Researcher: The target is a DUF1795 domain-containing protein from Cyanobacteriota.

Target sequence: MRTNQRKAIRRLMVEGIVVVAGLGLWPTMPAVAYEPVAPWQLAQGSVYSSSAGRFEIAFPTPPEVTTEDDDIEGDPVEIHLFESFTTTSQYMVAYADLPPAFLSQGATSVLDQLRDSTFDDIDIDALMASEVDVQLSNYPGRRYRYSDNDGAIDMRLYLANERAYVLVAVDSNETDVDRFISSFVLR

Starting minibinder: MYDKDAFFYVKLHLKRMLYRRKLRQGKLKNGEPDPNLDIEAEKARMREYMEREKREKRERKRRRR

Folding the sequences together gives this model.
């Protein structure tokens, strides 16, 4: 159950609590009756791992996970979505194993059809015009990028054998968009 | 079916993300609907559609006998 793995949030309660043993700075005097959050919990708060999805990525907060039963031309497809929202940002990873008949059309055709069906309602022309071919671990993909004074949008499509990945990052902070996208690693 | 978008559910969630961006920017047009109110209804309609298609396919197979 994915909710049992919300331990991806770690809070470095106090940087000083992670003390090099030789400093003697902390006799570990808890001035507070409450037990502090362990330092290792704080240090791990940004990396999310999905064993079933075979990926890792740095969500800013633990993602909400959903599964939807979809289809492509009548062949069943299970969509797995991971979403993290804040007041200023939206982040998503989605993956699905594609049907063999769909895959047989070749990577370019598959990516074109996924783009056309997933991104067809986007009213930001510059975002769609930004399309370039990219690779992740030698797998083919597409990148779409838009930035303005209000932040950035980055969208990725990747096709890793039978599995398609969609990444979307929307944030007023362009550096956080870049961090999310660049942190995506296939396992 | 033929006219159904591949990755329909990903598209729905993306629409919600972009709506929230417009809301944050103060750029929503007059009368522009809140996709959060619609997204679960759209999912339910799609599930009903898919179940109907499966049932009709089974009925066609029975009639071909």
């Amino acid at each position: 159950m994915r909710t049992n793995q919300r331990k991806a949030i770690r809070r470095l309660m106090v940087e000083g609590i992670v003390v090099v043993a030789g400093l003697g700075l902390w006799p570990t005097m808890p001035a507070v009756a409450y037990e502090p959050v362990a330092p290792w919990q704080l240090a791990q708060g940004s990396v999310y791992s999905s064993s079933a999805g075979r990926f890792e990525i740095a969500f800013p907060t633990p993602p909400e996970v959903t599964t939807e039963d979809d289809d492509i031309e009548g062949d069943p497809v299970e969509i797995h979505l991971f979403e993290s929202f804040t007041t200023t940002s939206q982040y998503m990873v989605a993956y699905a194993d594609l049907p063999p008949a769909f895959l047989s059309q070749g990577a370019t055709s598959v990516l074109d059809q996924l783009r056309d069906s997933t991104f067809d309602d986007i009213d930001i022309d510059a975002l769609m015009a930004s399309e370039v071919d990219v690779q992740l671990s030698n797998y083919p993909g597409r990148r779409y990028r838009y930035s303005d004074n209000d932040g950035a949008i980055d969208m990725r499509l990747y096709l890793a054998n039978e599995r398609a990945y969609v990444l979307v990052a929307v944030d007023s902070n362009e550096t956080d968009v870049d961090r999310f996208i660049s942190s995506f690693v296939l396992r | 079916m033929y006219d159904k978008d591949a990755f329909f559910y990903v598209k729905l969630h993306l629409k919600r993300m972009l709506y929230r961006r417009k809301l944050r920017q103060g750029k929503l047009k007059n009368g522009e609907p809140d996709p959060n109110l619609d997204i679960e209804a759209e999912k339910a309609r799609m599930r009903e559609y898919m179940e109907r298609e499966k049932r009709e396919k089974r009925e066609r197979k029975r009639r071909r006998r």

Modeller: All structures and binding effects here are model predictions, with no experiment behind them.

Researcher: What does K11Q+L14N do? In the binder's first helix, Lys11 forms salt bridges with target Asp120 and Asp121, and Leu14 nestles against target Phe119, Ile122, Met155 and Val168.

Modeller: Predicted binding is far weaker, and the mutant has no reliable placement on the target. Removing a favorable charge and putting a polar amide into a hydrophobic patch could both contribute. The baseline, the best design so far, remains the starting sequence.

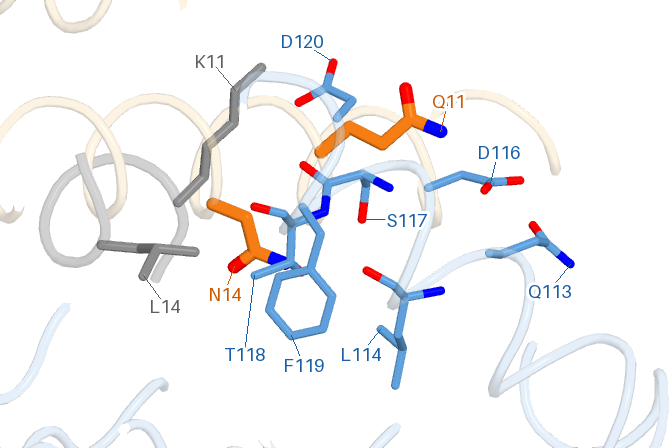
K11Q+L14N overlaid on the earlier pose near target Thr118, Phe119 and Asp120, with old side chains gray, new ones orange and target residues blue. Dashes in these pictures mark polar contacts in a single prediction; some don't hold up in repeat predictions, and the text doesn't count them.

Researcher: And A6S+K22L? Binder Ala6, in the opening loop, touches target Ile72 and hydrogen-bonds through its backbone to target Ser117. Binder Lys22 pairs with target Asp123.

Modeller: The predicted loss is large, with no dependable binding pose. Serine may suit Ile72 poorly, and leucine cannot form the salt bridge, but their shares are unknown.

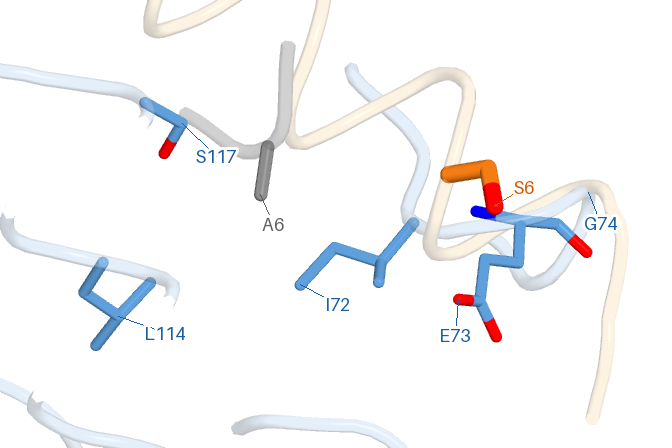
A6S overlaid on the earlier pose near target Ile72 and Ser117.

Researcher: How about Y9F+P33Y? Binder Tyr9 lies along the target strand from Glu68 to Asp70, while binder Pro33 sits in a loop without lasting contact.

Modeller: The predicted effect is positive, making this the baseline. Phe9 keeps the same contacts, so the hydroxyl seems dispensable, and Tyr33 stays off the target. Binder Tyr2 now hydrogen-bonds to target Asp71 and touches Gly74. That may help, though neither mutation explains it directly.

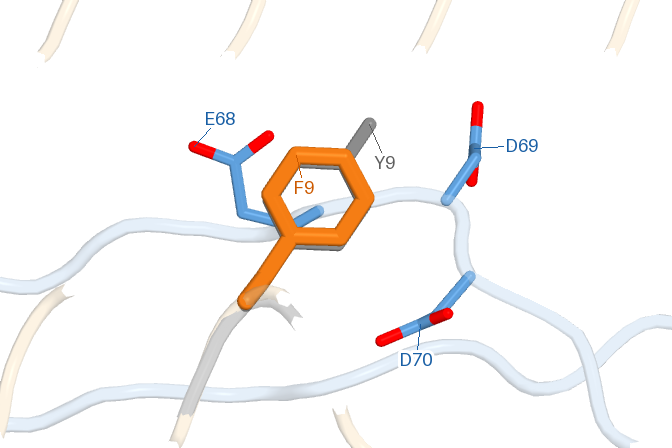
Y9F beside target Glu68, Asp69 and Asp70.

Researcher: What about A6Q+F9L, changing the alanine by target Ile72 and the ring along target Glu68 to Asp70?

Modeller: It comes out behind in the prediction. Gln6 adds contact with target Ser117, but Leu9 loses Asp69, and binder Tyr2 releases Asp71 and Gly74. A flat ring may cover this strand better, though glutamine could also be responsible.

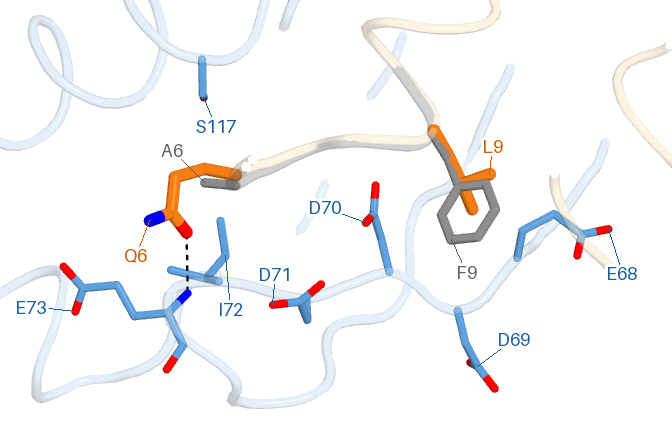
A6Q+F9L near target Asp69, Asp70, Ile72 and Ser117.

Researcher: Take Y2T+D5K. Binder Tyr2 touches target Asp71, Glu73 and Gly74. Binder Asp5 rests on target Ser117, near the like-charged Asp120.

Modeller: Predicted binding is weaker. Thr2 has no stable contact, Lys5 only grazes the surface, and binder Lys4 loses its salt bridge to target Asp70. Removing a repulsion apparently fails to offset a loosened loop.

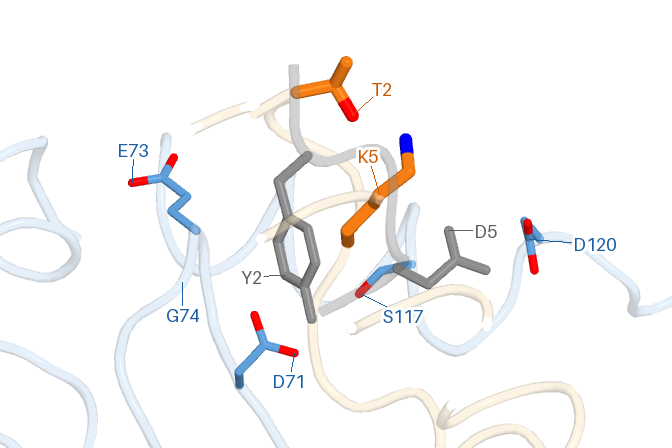
Y2T+D5K near target Asp71, Glu73, Ser117 and Asp120.

Researcher: And A6I+R24Q? Binder Ala6 still adjoins target Ile72, and binder Arg24 touches target Thr88 and hydrogen-bonds to Gln90.

Modeller: The predicted effect is negative. Ile6 additionally reaches target Phe102, Gln113 and Leu114, while Gln24 swaps its partners for the Thr87 backbone. The binder shifts and its Tyr2 loses Asp71. Isoleucine's bulk may displace it, or the arginine may be missed.

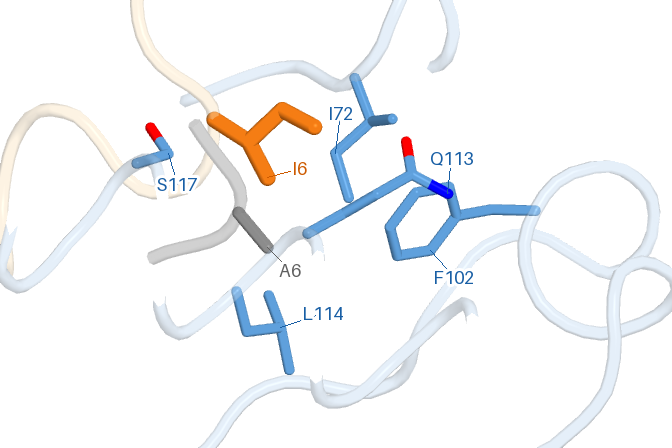
A6I near target Ile72, Phe102 and Leu114, with the old binder overlaid on the new pose.

Researcher: What happens with M17I+Q25N? Binder Met17 contacts target Phe85, Gln90, Tyr91, Met92 and Val168, and binder Gln25 meets target Asp150.

Modeller: Predicted binding is essentially unchanged, so the baseline stands. Ile17 trades target Tyr91 for Val170, and Asn25 keeps Asp150. This patch seems to accept either hydrophobic shape.

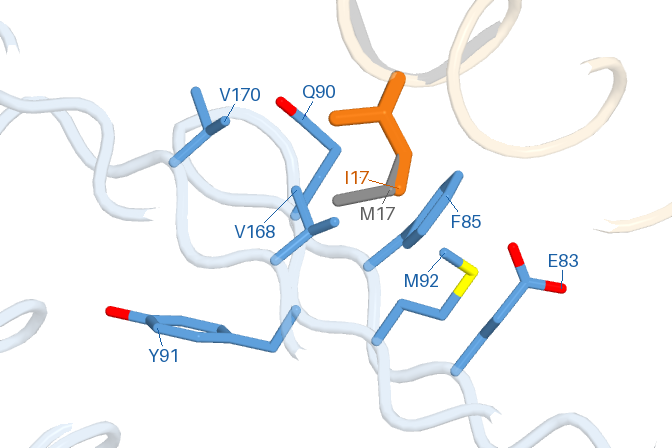
M17I among target Phe85, Tyr91, Met92, Val168 and Val170.

Researcher: Consider D5S+M50F. Binder Asp5 leans on target Ser117, and Met50, in the binder's second helix, lies against target Asp70 and Asp71.

Modeller: That gives a predicted loss. Phe50 adds target Asp69, but Ser5 only brushes the target and binder Tyr2 leaves Asp71 and Glu73. Asp5 might help shape the loop, although neither of its replacements appears alone.

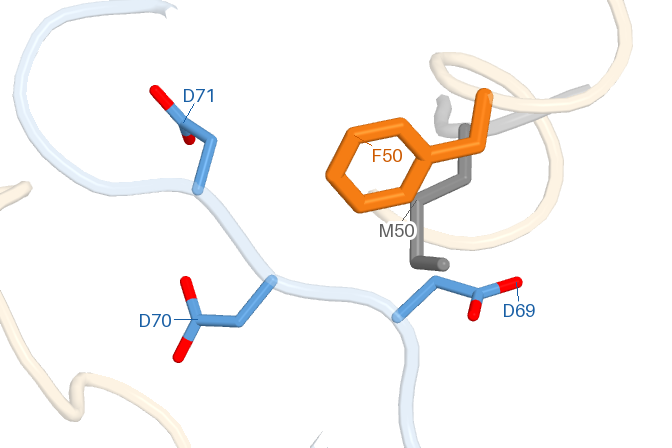
M50F by target Asp69, Asp70 and Asp71, with the old binder overlaid on the new pose.

Researcher: How does R16K+L18E fare? Binder Arg16 pairs with target Glu83 and rests on Phe85, while binder Leu18 touches target Ile122.

Modeller: The mutant falls behind in the prediction. Lys16 loses the salt bridge. Glu18 hydrogen-bonds to the backbone of target Asp123, but brings like charges together and gives up Ile122. Arginine's reach and leucine's hydrophobicity probably suit these spots better.

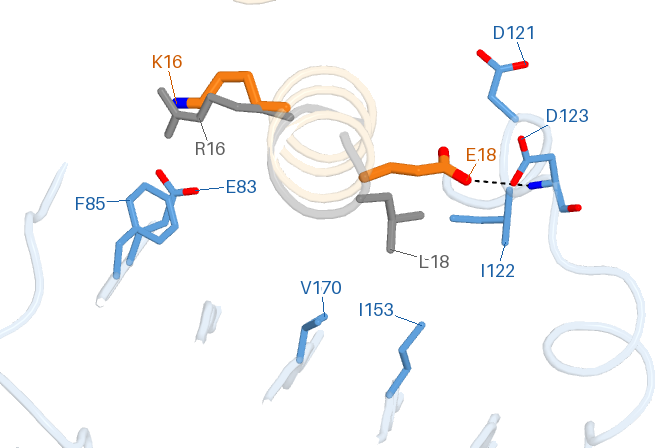
R16K+L18E near target Glu83, Phe85, Ile122 and Asp123.

Researcher: And K4R+M50N? Binder Lys4 forms salt bridges with target Asp70 and Asp71, which binder Met50 also touches.

Modeller: Binding is predicted to be weaker. Arg4 keeps the salt bridges but sits less snugly on Asp71, Asn50 trades methionine's packing for a hydrogen bond to the target's Asp69 backbone, and binder Tyr2 leaves Asp71. Preserved charge may not make up for lost packing.

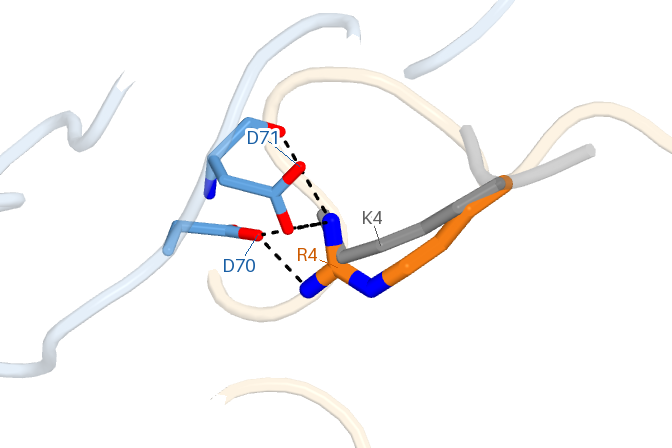
K4R beside target Asp70 and Asp71.

Researcher: What of I39E+K57Y? Both residues lie in the binder's second helix, and neither contacts the target consistently.

Modeller: This is a predicted gain and becomes the baseline. Tyr57 lies against target Asp70 and hydrogen-bonds to it, while Glu39 stays clear. Binder Tyr2 moves from target Asp71 to Gln113 and Asp116, and binder Met1 makes a backbone hydrogen bond to target Gln105. Tyrosine plausibly anchors the helix, but Glu39 could act indirectly.

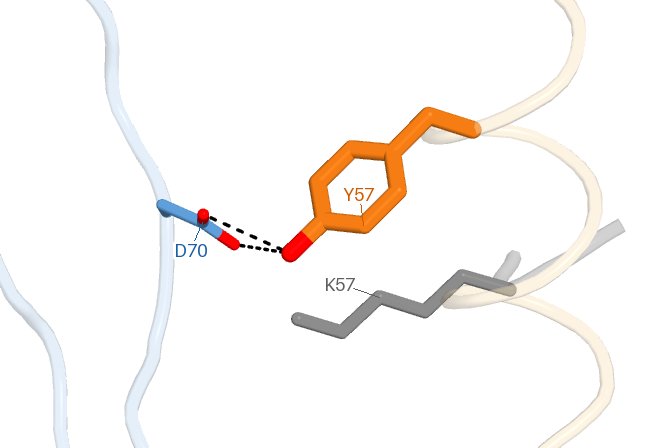
K57Y beside target Asp70, with the old binder overlaid on the new pose.

Researcher: How about Y2F+R20Y? Binder Tyr2 now touches target Gln113 and hydrogen-bonds to Asp116, and binder Arg20 lies against target Phe85 and Gln90.

Modeller: The prediction is about level, so neither mutation is kept. Phe2 retains Gln113 but loses Asp116, and Tyr20 keeps arginine's partners. Position 20 seems to contribute packing more than charge.

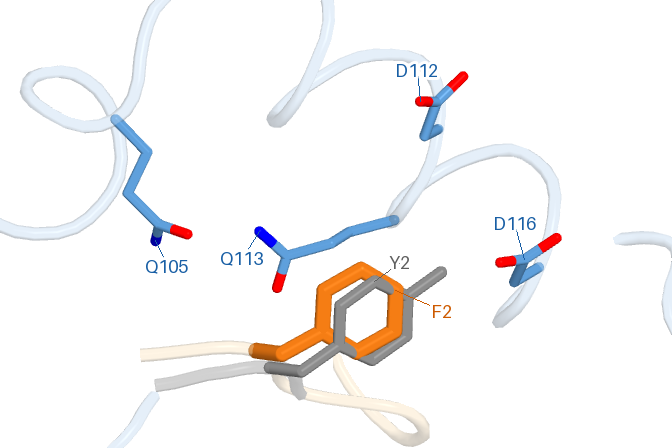
Y2F near target Gln113 and Asp116.

Researcher: And M1R+Q25N? Binder Met1 reaches target Gln105 through its backbone, and binder Gln25 touches target Asp150.

Modeller: The predicted effect is neutral, leaving the baseline in place. Arg1 keeps the backbone bond, which needs no particular side chain. Asn25 adds a hydrogen bond to Asp150 without evident benefit.

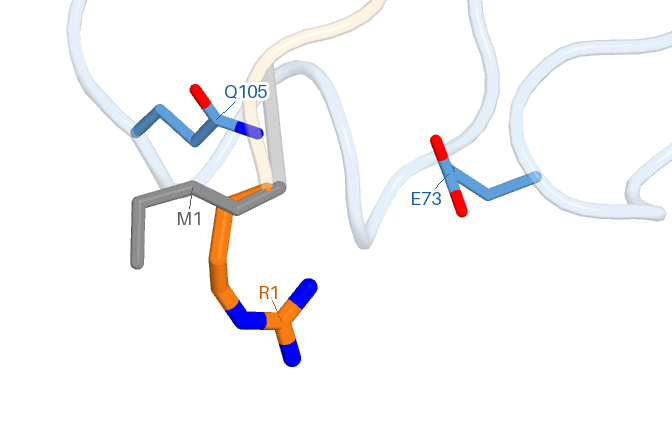
M1R near target Glu73 and Gln105.

Researcher: What does F7V+H13L do? Binder Phe7 sits among target Ile79, Leu114, Ala164 and Val166. Binder His13 touches target Leu81 and Met92 and hydrogen-bonds to Glu83.

Modeller: It comes out far behind in the prediction, and the pose moves. Val7 contacts target Phe102, Leu114 and Ser117 but loses Ile79, Ala164 and Val166, while Leu13 loses Glu83. An underfilled pocket and a missing hydrogen bond are both plausible causes.

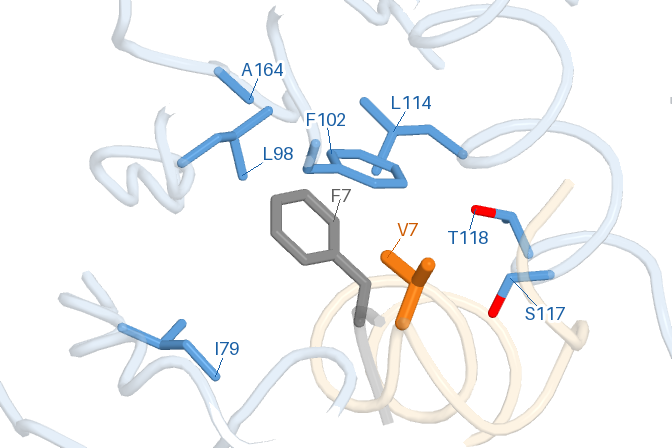
F7V near target Ile79, Phe102, Leu114 and Ala164.

Researcher: And F8L+K11R? Binder Phe8 only skims target Asp70, while binder Lys11 touches target Thr118 and pairs with Asp120.

Modeller: Predicted binding hardly changes, and the baseline stays. Leu8 has no lasting contact. Arg11 keeps the salt bridge and adds a hydrogen bond to the target's Ser117 backbone, suggesting that either positive residue serves.

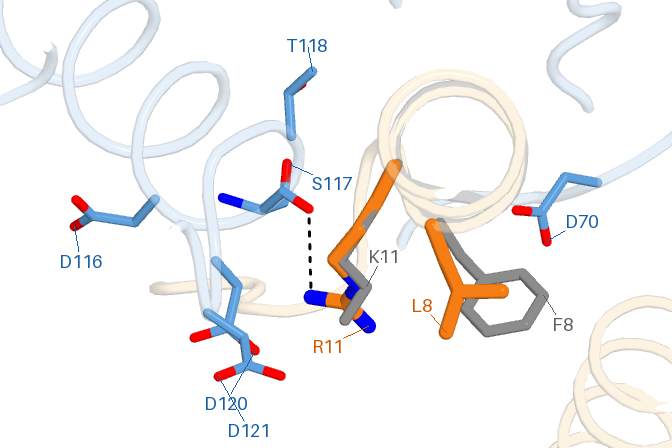
F8L+K11R near target Asp70, Ser117, Thr118 and Asp120.

Researcher: Which design is best overall?

Modeller: The one carrying Y9F+P33Y+I39E+K57Y, whose predicted binding is far stronger than the starting design's.

Final sequence: MYDKDAFFFVKLHLKRMLYRRKLRQGKLKNGEYDPNLDEEAEKARMREYMEREKREYRERKRRRR

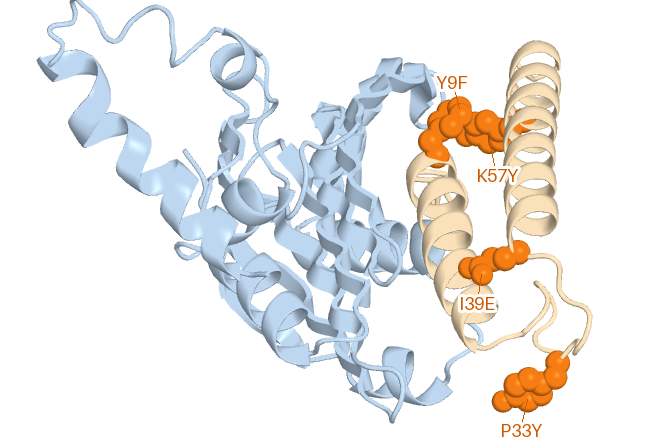
The final complex, with the target pale blue, the binder pale orange and the changed side chains as orange spheres.

Researcher: What does this target want from a binder?

Modeller: The predictions favor a hydrophobic core flanked by positive charges, though paired mutations leave individual contributions uncertain. The binder's core has a large ring at position 7 by target Ile79 and Val166, leucines at 14 and 18 by target Ile122, and methionine or isoleucine at 17 by target Met92. Binder His13 and Arg16 engage target Glu83, while Lys11, Lys15, Arg21 and Lys22 meet target Asp120, Asp121, Asp148 and Asp123, respectively.

Along the target's acidic strand from Glu68 to Asp71, the favored design places Phe9 and Tyr57, supported by Lys54, Arg58 and Lys61. Binder positions 1, 8, 20 and 25 appear more tolerant. The predictions argue against shrinking Phe7, making the core polar, removing salt bridges or placing an acid near target Asp123. They also favor keeping binder Ala6, since mutants with serine, glutamine or isoleucine there all fall behind.